Scientist: A membrane barrel presents a curved, largely oily wall with polar groups at its rims, and a binder has to suit both kinds of chemistry. Our target is an outer membrane protein beta-barrel domain-containing protein from Bacteroidota, paired with an 89-residue minibinder.

The target sequence is: MKTKALLIVALSTTVFALGAKAQDKTTFGVRAGVNFTNLNGKIGGTDIDTKIKTGFNVGVNAEIPIAPDFYVQPGVLFTTKGAKEKQGDAKINVSYVEVPINLLYKPTLGNGKLLLGFGPYIGFGIGGKIKGGGADVDIKFKNDLSTQEALDQSNGKVFYQKGLDFGGNLLAGYELSSKISVQLNAQLGMSNLYPKVGGNKPDNTKMKNTGFGVSVGYRF

The starting binder is: GELMRKMNMLQMKMQEFGMLLMAEKKEKNPIYDKIAANEKEGTKKAKKEIKKLEKQQAAIKEKYKPYFLAVVIEIFILYLQIMIIIDNQ

Predicted starting complex, target first:
């Protein structure tokens, strides 16, 4: 609570200090890219031992001016996350609808504009599978597992994770005068994706998304 | 702890960012008012004055750009550091 309150106060103070009239208009854009994702953490005290999985994202965003060269950039993306098994062929693939909300600094640099941004994201899982380890295993979204559901997971019948993924974004890029842009991005998930069992968090267990990517965009 | 220290540093940098915005605004506002008055007048002399005033605003923007870039990069780094600390907890 104190940490969230301090971040909200700091951001609110900056926003109130931006009393200047914005000169630009809200614009909209599309963006598509490749991402490279993994899962970090521990299960039962043992480090998650996975490697990077290649995925993709596609989406739209708005750039809402709040001061000269500064924008709030909400978006809606379809993105794939997950990881590959380090030893073997299994791949965890989870699809999300994601809403990032970035503060964006976009000053003129040369004939185009620099892009520097950061902010939170909230993602909602919409489906997933584990493939390549034998029979496909469906990924289902639950926050808390019954004893039977936990047994089904341990027997390899189904994999459960929480559907909500939230964390932080960072982006850096360049927008050409043609309105085409190239962007690097990084995400660190902060939500624990591993469900509770019988209302209790499993001991020494955390599973979080992480990733980075490259995208191309166009601003209307 | 370390998290609280980084959060306080972030708050301080957000305040510095706000002060830079207000400082630039304070320098630009009188020039904006003069441009608006000359646009209303519309004479050939007034149009020449508008170009002069626009150059002054561009110079103010260039004066503040390196300070804005520095503060934004510092906030970027602090944001990343805080995310990593939270992830390790």
């Amino acid at each position: 609570m104190k940490t969230k309150a301090l971040l909200i106060v700091a951001l609110s103070t900056t926003v109130f200090a931006l009393g200047a009239k914005a000169q630009d208009k809200t614009t909209f854009g599309v963006r598509a890219g490749v991402n490279f994702t993994n899962l970090n953490g521990k299960i039962g005290g043992t480090d998650i031992d996975t490697k990077i999985k290649t995925g993709f994202n596609v989406g739209v965003n708005a750039e809402i001016p709040i001061a000269p060269d500064f924008y709030v950039q909400p978006g809606v993306l379809f993105t794939t996350k997950g990881a590959k098994e380090k030893q073997g062929d299994a791949k965890i693939n989870v699809s999300y609808v994601e809403v990032p909300i970035n503060l964006l600094y976009k000053p003129t640099l040369g004939n185009g504009k620099l892009l520097l941004g950061f902010g939170p994201y909230i993602g909602f899982g919409i489906g997933g599978k584990i493939k390549g380890g034998g029979a496909d295993v469906d990924i289902k979204f639950k926050n808390d597992l019954s004893t039977q559901e936990a047994l089904d997971q341990s027997n390899g019948k189904v994999f459960y994770q929480k559907g909500l993924d939230f964390g932080g974004n960072l982006l850096a890029g360049y927008e050409l005068s043609s309105k085409i842009s190239v962007q690097l991005n990084a995400q660190l998930g902060m939500s624990n994706l591993y469900p509770k069992v019988g209302g209790n968090k499993p001991d020494n267990t955390k599973m979080k998304n992480t990733g980075f990517g490259v995208s191309v965009g166009y601003r209307f | 702890g370390e998290l609280m220290r980084k959060m306080n540093m972030l708050q301080m940098k957000m305040q510095e960012f706000g002060m830079l915005l207000m400082a630039e605004k304070k320098e630009k506002n009188p020039i904006y008012d003069k441009i608006a008055a000359n646009e209303k007048e519309g004479t050939k002399k007034a149009k020449k004055e508008i170009k002069k005033l626009e150059k002054q605003q561009a110079a103010i923007k260039e004066k503040y750009k390196p300070y804005f870039l520095a503060v934004v990069i510092e906030i970027f780094i602090l944001y990343l550091q805080i995310m990593i600390i939270i992830d390790n907890q």

Colleague: Every structure and binding outcome we discuss comes from computation, with no experimental measurement behind it. Each candidate is compared with the parent sequence, meaning the best design so far.

Scientist: Take M7I, in the binder's first helix. What does Met7 touch, and how does the swap fare?

Colleague: The starting binder has no reliable placement on the target, so Met7 has no contacts to name. The candidate is predicted to bind about as well, and it also lacks a settled position. The parent sequence stays.

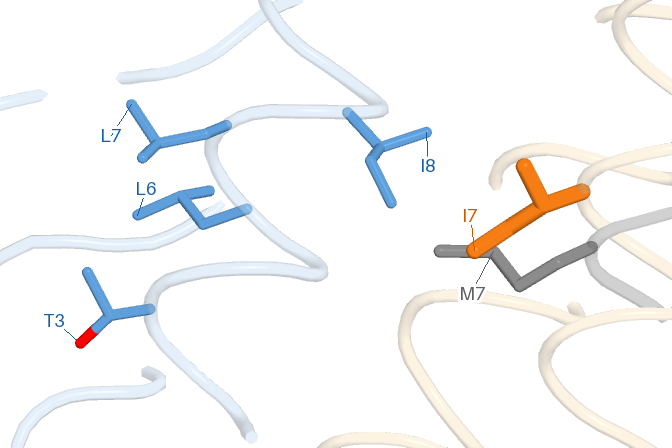
M7I is shown with the old side chain in gray, the new one in orange, and target Thr3, Leu6, Leu7 and Ile8 in blue. The close-ups each come from a single predicted structure, whose polar contacts are dashed; some don't hold up in repeat predictions, and the text doesn't count them.

Scientist: What about K65I, in the second helix?

Colleague: Lys65 likewise has no assignable partners. The swap is predicted to diminish binding and is dropped. It trades a charge for a branched hydrocarbon, but without a dependable pose the cause is unclear.

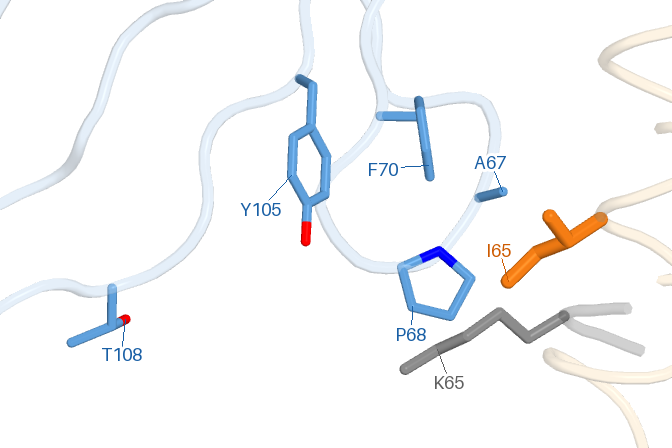
K65I appears with target Ala67, Pro68, Phe70, Tyr105 and Thr108.

Scientist: And L10R with F17D, both in the first helix?

Colleague: The contacts of Leu10 and Phe17 are unknown too. This candidate is predicted to bind worse and is set aside. Its placement stays uncertain. Charging two hydrophobic positions may be costly, though neither swap can be singled out.

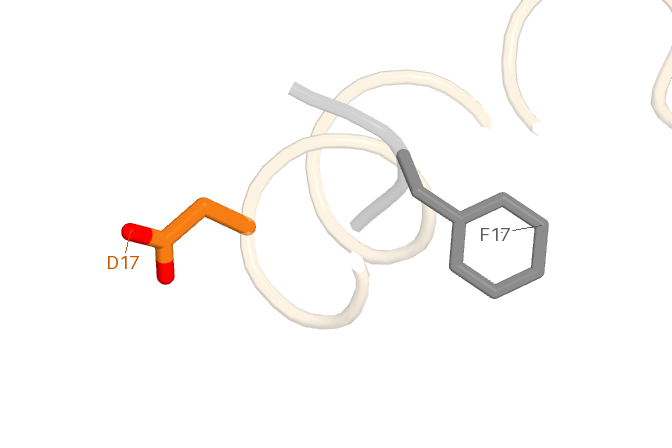
F17D is shown with the old binder laid onto the new pose and no target residue near enough to draw.

Scientist: What does F76M do in the second helix?

Colleague: Phe76 has no trustworthy contacts. With methionine there, the binder is predicted to bind far more tightly, and this becomes the parent sequence. It now has a defined pose, with Met76 against target strand residues Leu116, Phe118 and Leu170. A flexible nonpolar chain probably fits that patch better than a rigid ring.

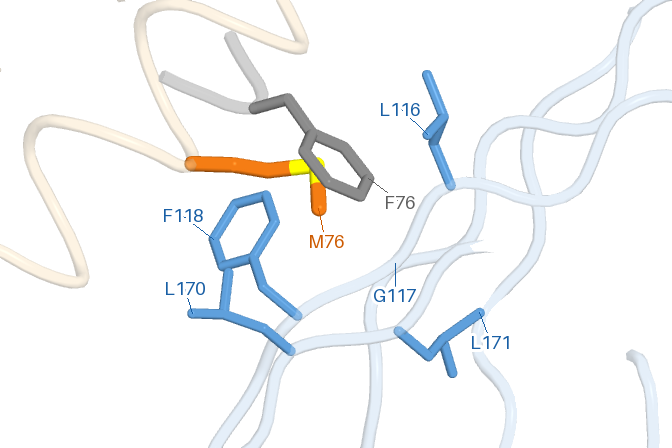
F76M appears with target Leu116, Gly117, Phe118, Leu170 and Leu171.

Scientist: With Met76 in place, how about Y32R and F68H?

Colleague: Tyr32, in the first helix, has no consistent partner, while Phe68, in the second, rests on target Phe70 and Tyr105. Predicted binding is essentially unchanged, so neither swap is kept. His68 retains only Tyr105, but the binder shifts and its Phe17 meets target Phe16, perhaps offsetting the loss.

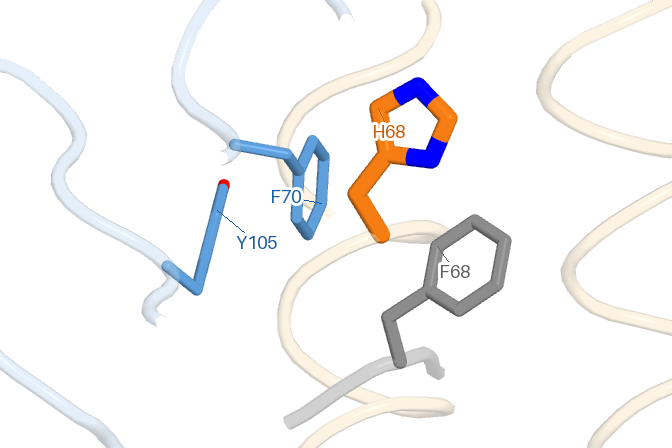
F68H is drawn with target Phe70 and Tyr105.

Scientist: What happens with M22R and Y79F?

Colleague: Met22, in the first helix, makes no lasting contact. Tyr79, in the second, lies over target Phe118, Gly119, Gly168 and Leu170 and hydrogen-bonds to the Gly119 backbone. The pair is predicted to destabilize the complex severely and is discarded. The defined pose disappears. Phenylalanine lacks the hydroxyl for that bond, a plausible cause, but Arg22 may contribute.

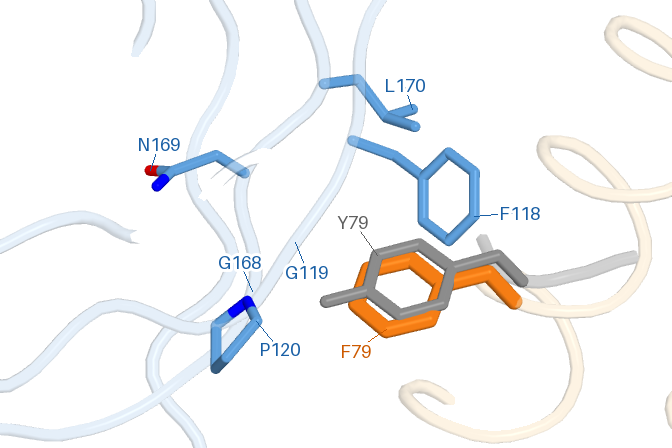
Y79F is shown with target residues including Phe118, Gly119, Gly168 and Leu170.

Scientist: And L69Y?

Colleague: Leu69, in the second helix, leans on target Tyr105. The candidate is predicted to bind more weakly, so leucine stays. Tyr69 reaches target Tyr105, Pro107 and Leu114, and the binder moves, bringing its Leu21 to target Ala67. The added contacts don't explain the decline, though the larger ring may force a poorer overall fit.

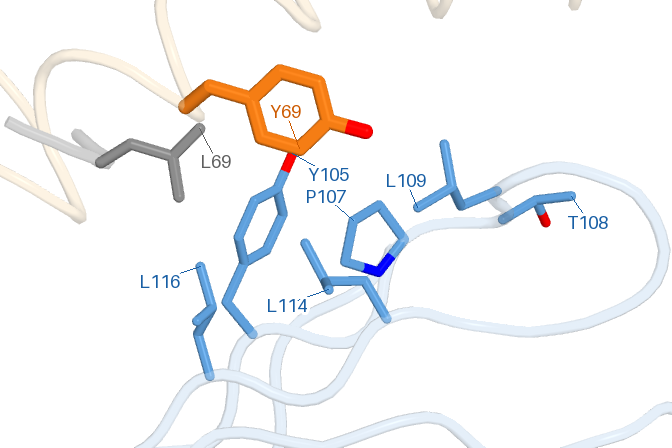
L69Y appears with target residues including Tyr105, Pro107 and Leu114.

Scientist: How does G18Y fare in the first helix?

Colleague: Gly18 has no regular target partner. The candidate is predicted to bind about equally well and is not retained. The pose shifts, but Tyr18 finds no partner either, which may be why its bulk matters little.

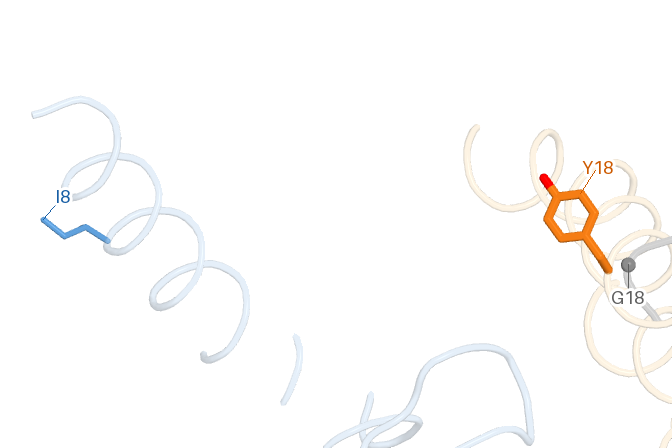
G18Y is drawn with target Ile8.

Scientist: What about V72L?

Colleague: Val72, in the second helix, nestles against target Phe70, Tyr105 and Leu116. The swap is predicted to diminish binding sharply, and valine stays. With leucine the binder can no longer be placed reliably, suggesting that this space suits a short branched chain and has little room for another carbon.

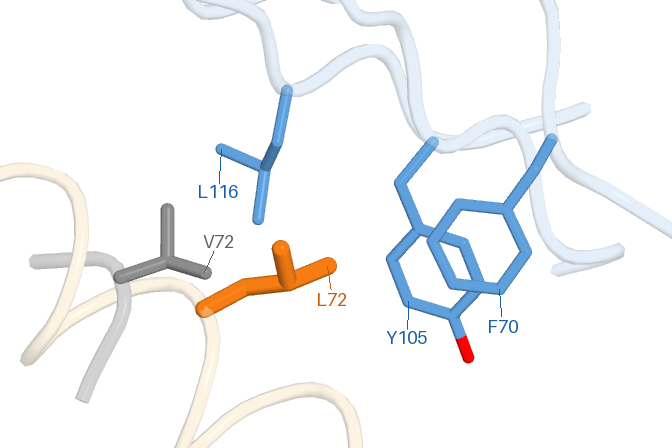
V72L is shown with target Phe70, Tyr105 and Leu116.

Scientist: And M22Y alone?

Colleague: Met22 has no firm contact in the parent sequence. Tyrosine is predicted to leave binding about the same and is not adopted. The binder repositions without Tyr22 engaging the target, so the position seems to tolerate a ring.

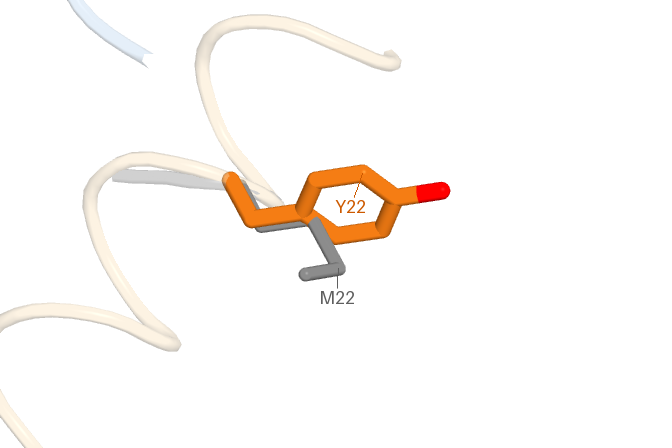
M22Y is shown with the old binder laid onto the new pose and no target residue within drawing distance.

Scientist: How about M22Q together with L80D?

Colleague: Met22 is again unengaged, while Leu80, in the second helix, touches target Leu170. This candidate is predicted to bind far worse and is dropped. No dependable pose remains. Placing a carboxylate against leucine is the likely penalty, although the glutamine is not tested alone.

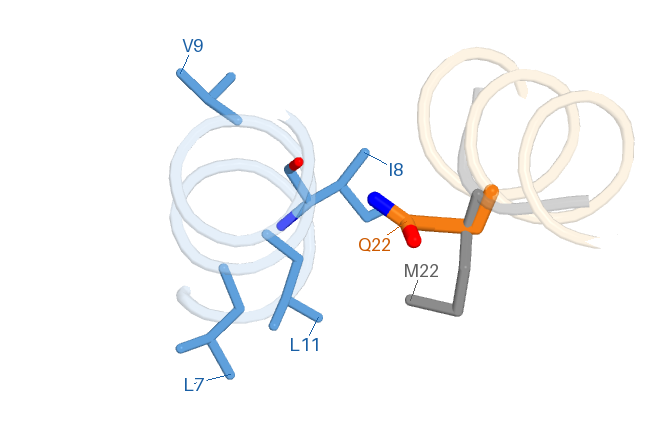
M22Q is laid onto the earlier design's pose, with target Leu7, Ile8, Val9 and Leu11.

Scientist: What do L21V and Y32V do?

Colleague: Neither Leu21 nor Tyr32, both in the first helix, holds a persistent contact. Together the swaps are predicted to destabilize the complex greatly, so the parent sequence stands. The placement becomes uncertain, which the old contacts don't explain. Valine is a relatively poor helix former, so two might unsettle the binder itself.

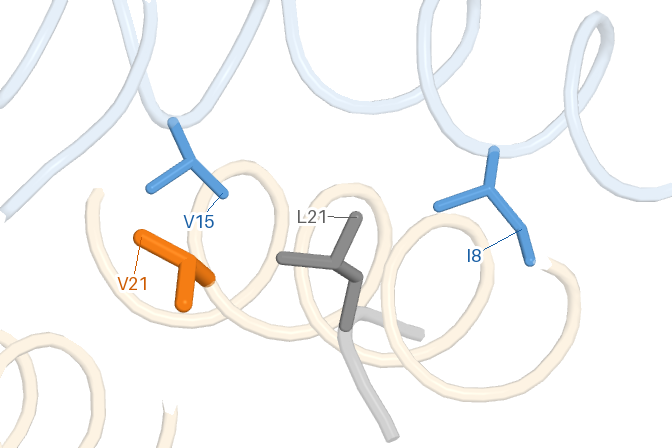
L21V is laid onto the earlier design's pose, with target Ile8 and Val15.

Scientist: And D87H, near the end of the second helix?

Colleague: Asp87 forms a salt bridge with target Lys208. The swap is predicted to boost binding greatly and joins Met76 in the parent sequence. His87 hydrogen-bonds to target Asn40 and the Gly189 backbone, rests against Leu188, Lys208 and Thr210, and bonds to Lys208 through its own backbone. Binder Ile86 and Asn88 gain backbone hydrogen bonds to target Lys208 and Lys206 respectively, while binder Tyr79 loses touch with target Gly168. A ring that both packs and hydrogen-bonds apparently offers more here than the charge pair.

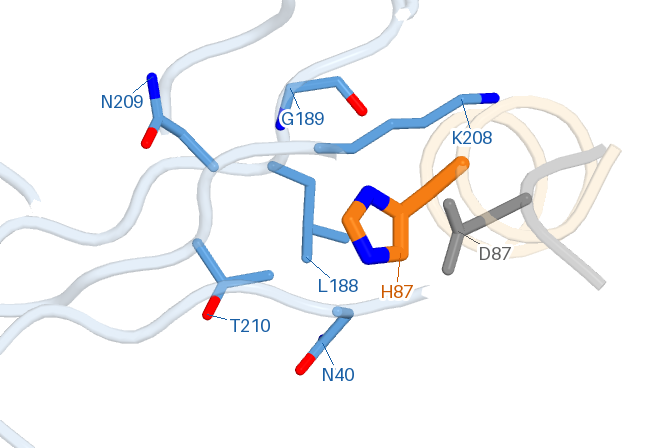
D87H appears with target Asn40, Leu188, Gly189, Lys208, Asn209 and Thr210.

Scientist: What about L3F with I84F?

Colleague: Leu3, in the first helix, touches target Met1, and Ile84, in the second, touches target Leu188. The candidate is predicted to bind much more weakly and is rejected. Phe3 has no stable partner, while Phe84 keeps Leu188. As the pose shifts, binder Lys61 loses its salt bridge to target Asp69, and binder Lys65 loses target Pro107 and Thr108. Added bulk at either site may dislodge these distant contacts.

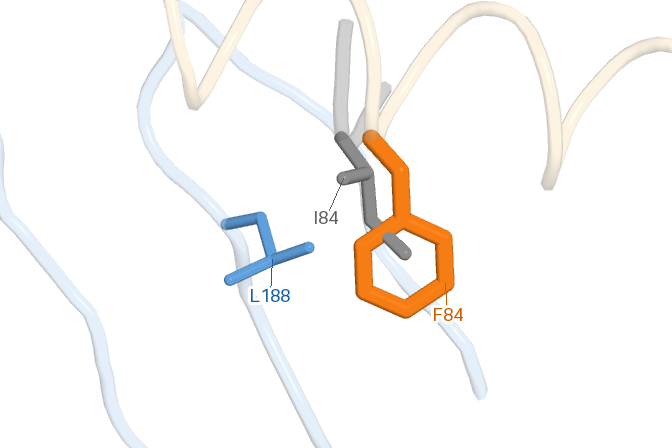
I84F is drawn with target Leu188.

Scientist: How do K28M and I86K fare?

Colleague: Lys28, in the first helix, has no consistent contact. Ile86 touches target Lys2 and Met190 and makes its backbone bond to Lys208. The pair is predicted to stabilize the complex, and both swaps enter the parent sequence. Met28 meets target Pro68, while Lys86 keeps Met190 and the backbone bond but loses Lys2. In the shifted pose, binder Phe17, Leu21 and Glu24 gain target Leu103, Phe70 and Pro68 respectively. Closer engagement of the first helix may explain the gain, but neither swap alone can take credit.

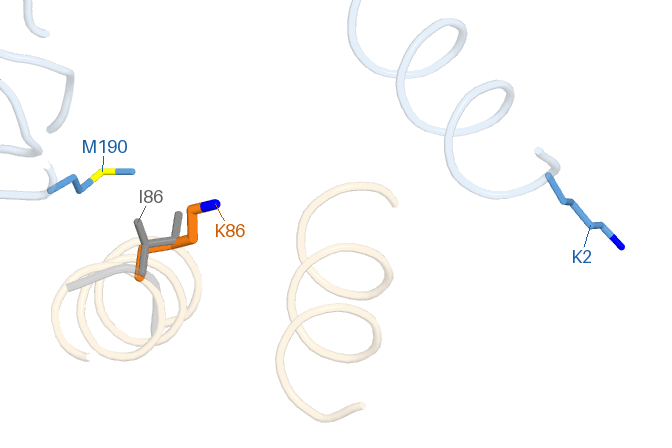
I86K is shown with target Lys2 and Met190.

Scientist: And L69M?

Colleague: Leu69 still rests on target Tyr105. Predicted binding holds about level, so the parent sequence is unchanged. Met69 makes the same contact, suggesting that a similarly sized nonpolar chain fits more easily than tyrosine does.

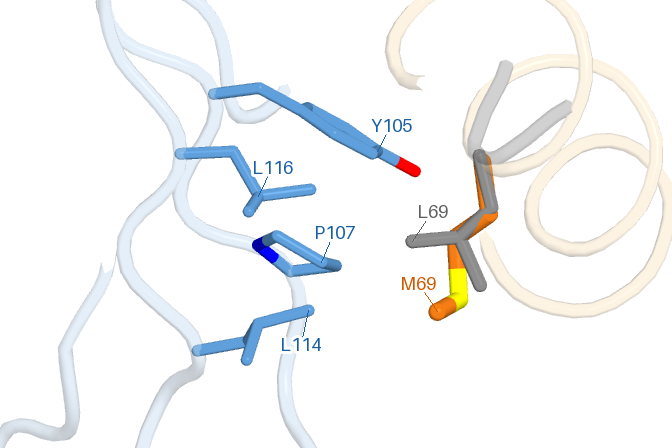
L69M appears with target Tyr105, Pro107, Leu114 and Leu116.

Scientist: What does E24Q do?

Colleague: Glu24, in the first helix, lies against target Pro68. The candidate is predicted to bind about as tightly, and glutamate stays. Gln24 preserves that contact, so the charge probably matters little.

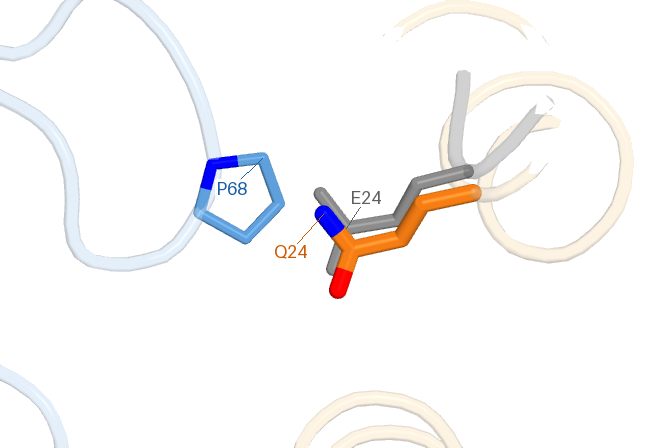
E24Q is drawn with target Pro68.

Scientist: How about E54K with K86I?

Colleague: Glu54, in the second helix, has no regular partner, and Lys86 has its contact with target Met190 and backbone bond to Lys208. The pair is predicted to diminish binding and is not kept. Ile86 retains both interactions and Lys54 gains none, so the contacts offer no explanation. Either the charge reversal or the return to isoleucine could be responsible.

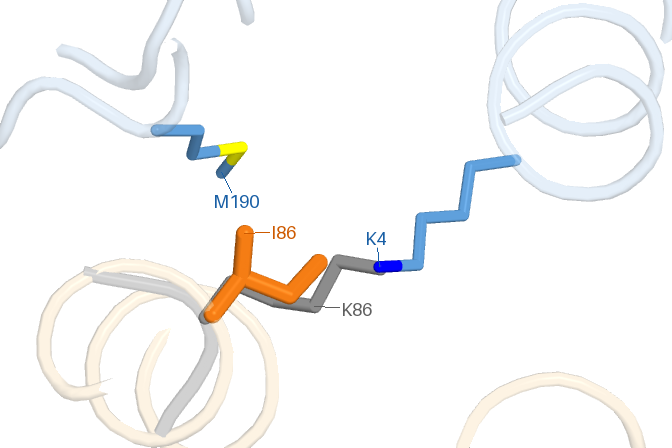
K86I is shown with target Lys4 and Met190.

Scientist: Which design comes out best overall?

Colleague: The one carrying K28M, F76M, I86K and D87H. It is predicted to bind far more tightly than the start, with a confidently modelled interface.

Its sequence is: GELMRKMNMLQMKMQEFGMLLMAEKKEMNPIYDKIAANEKEGTKKAKKEIKKLEKQQAAIKEKYKPYFLAVVIEIMILYLQIMIIKHNQ

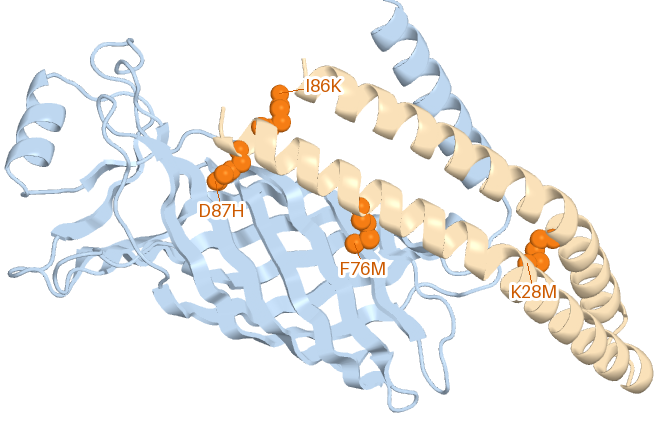
The whole final complex shows the target in pale blue and the binder in pale orange, with side chains that differ from the start as orange spheres.

Scientist: So what does this target want from a binder?

Colleague: The predictions favor a helix that lays well-fitted nonpolar side chains along the target's strands. On the binder, that means compact Val72, flexible Met76, and leucine or methionine at position 69. At the helix's end they favor His87, which combines packing with hydrogen bonds, flanked by backbone bonds to target Lys206 and Lys208. Paired swaps suggest, less firmly, keeping the binder's Tyr79 hydroxyl, nonpolar Leu80 and modestly sized Ile84.

Other modelled contacts support that core. Binder Phe17 and Leu21 meet target Phe70, binder Glu24 and Met28 meet target Pro68, and binder Gln11, Gln15 and Met22 lie along the target's N-terminal helical stretch. Binder Asp33 and Lys61 form salt bridges with target Lys21 and Asp69.

The predictions disfavor leucine at binder position 72, phenylalanine at 76, tyrosine at 69 and probably charge within the oily face. Fit seems to matter most, since a larger side chain can touch more of the target and still be predicted to bind worse.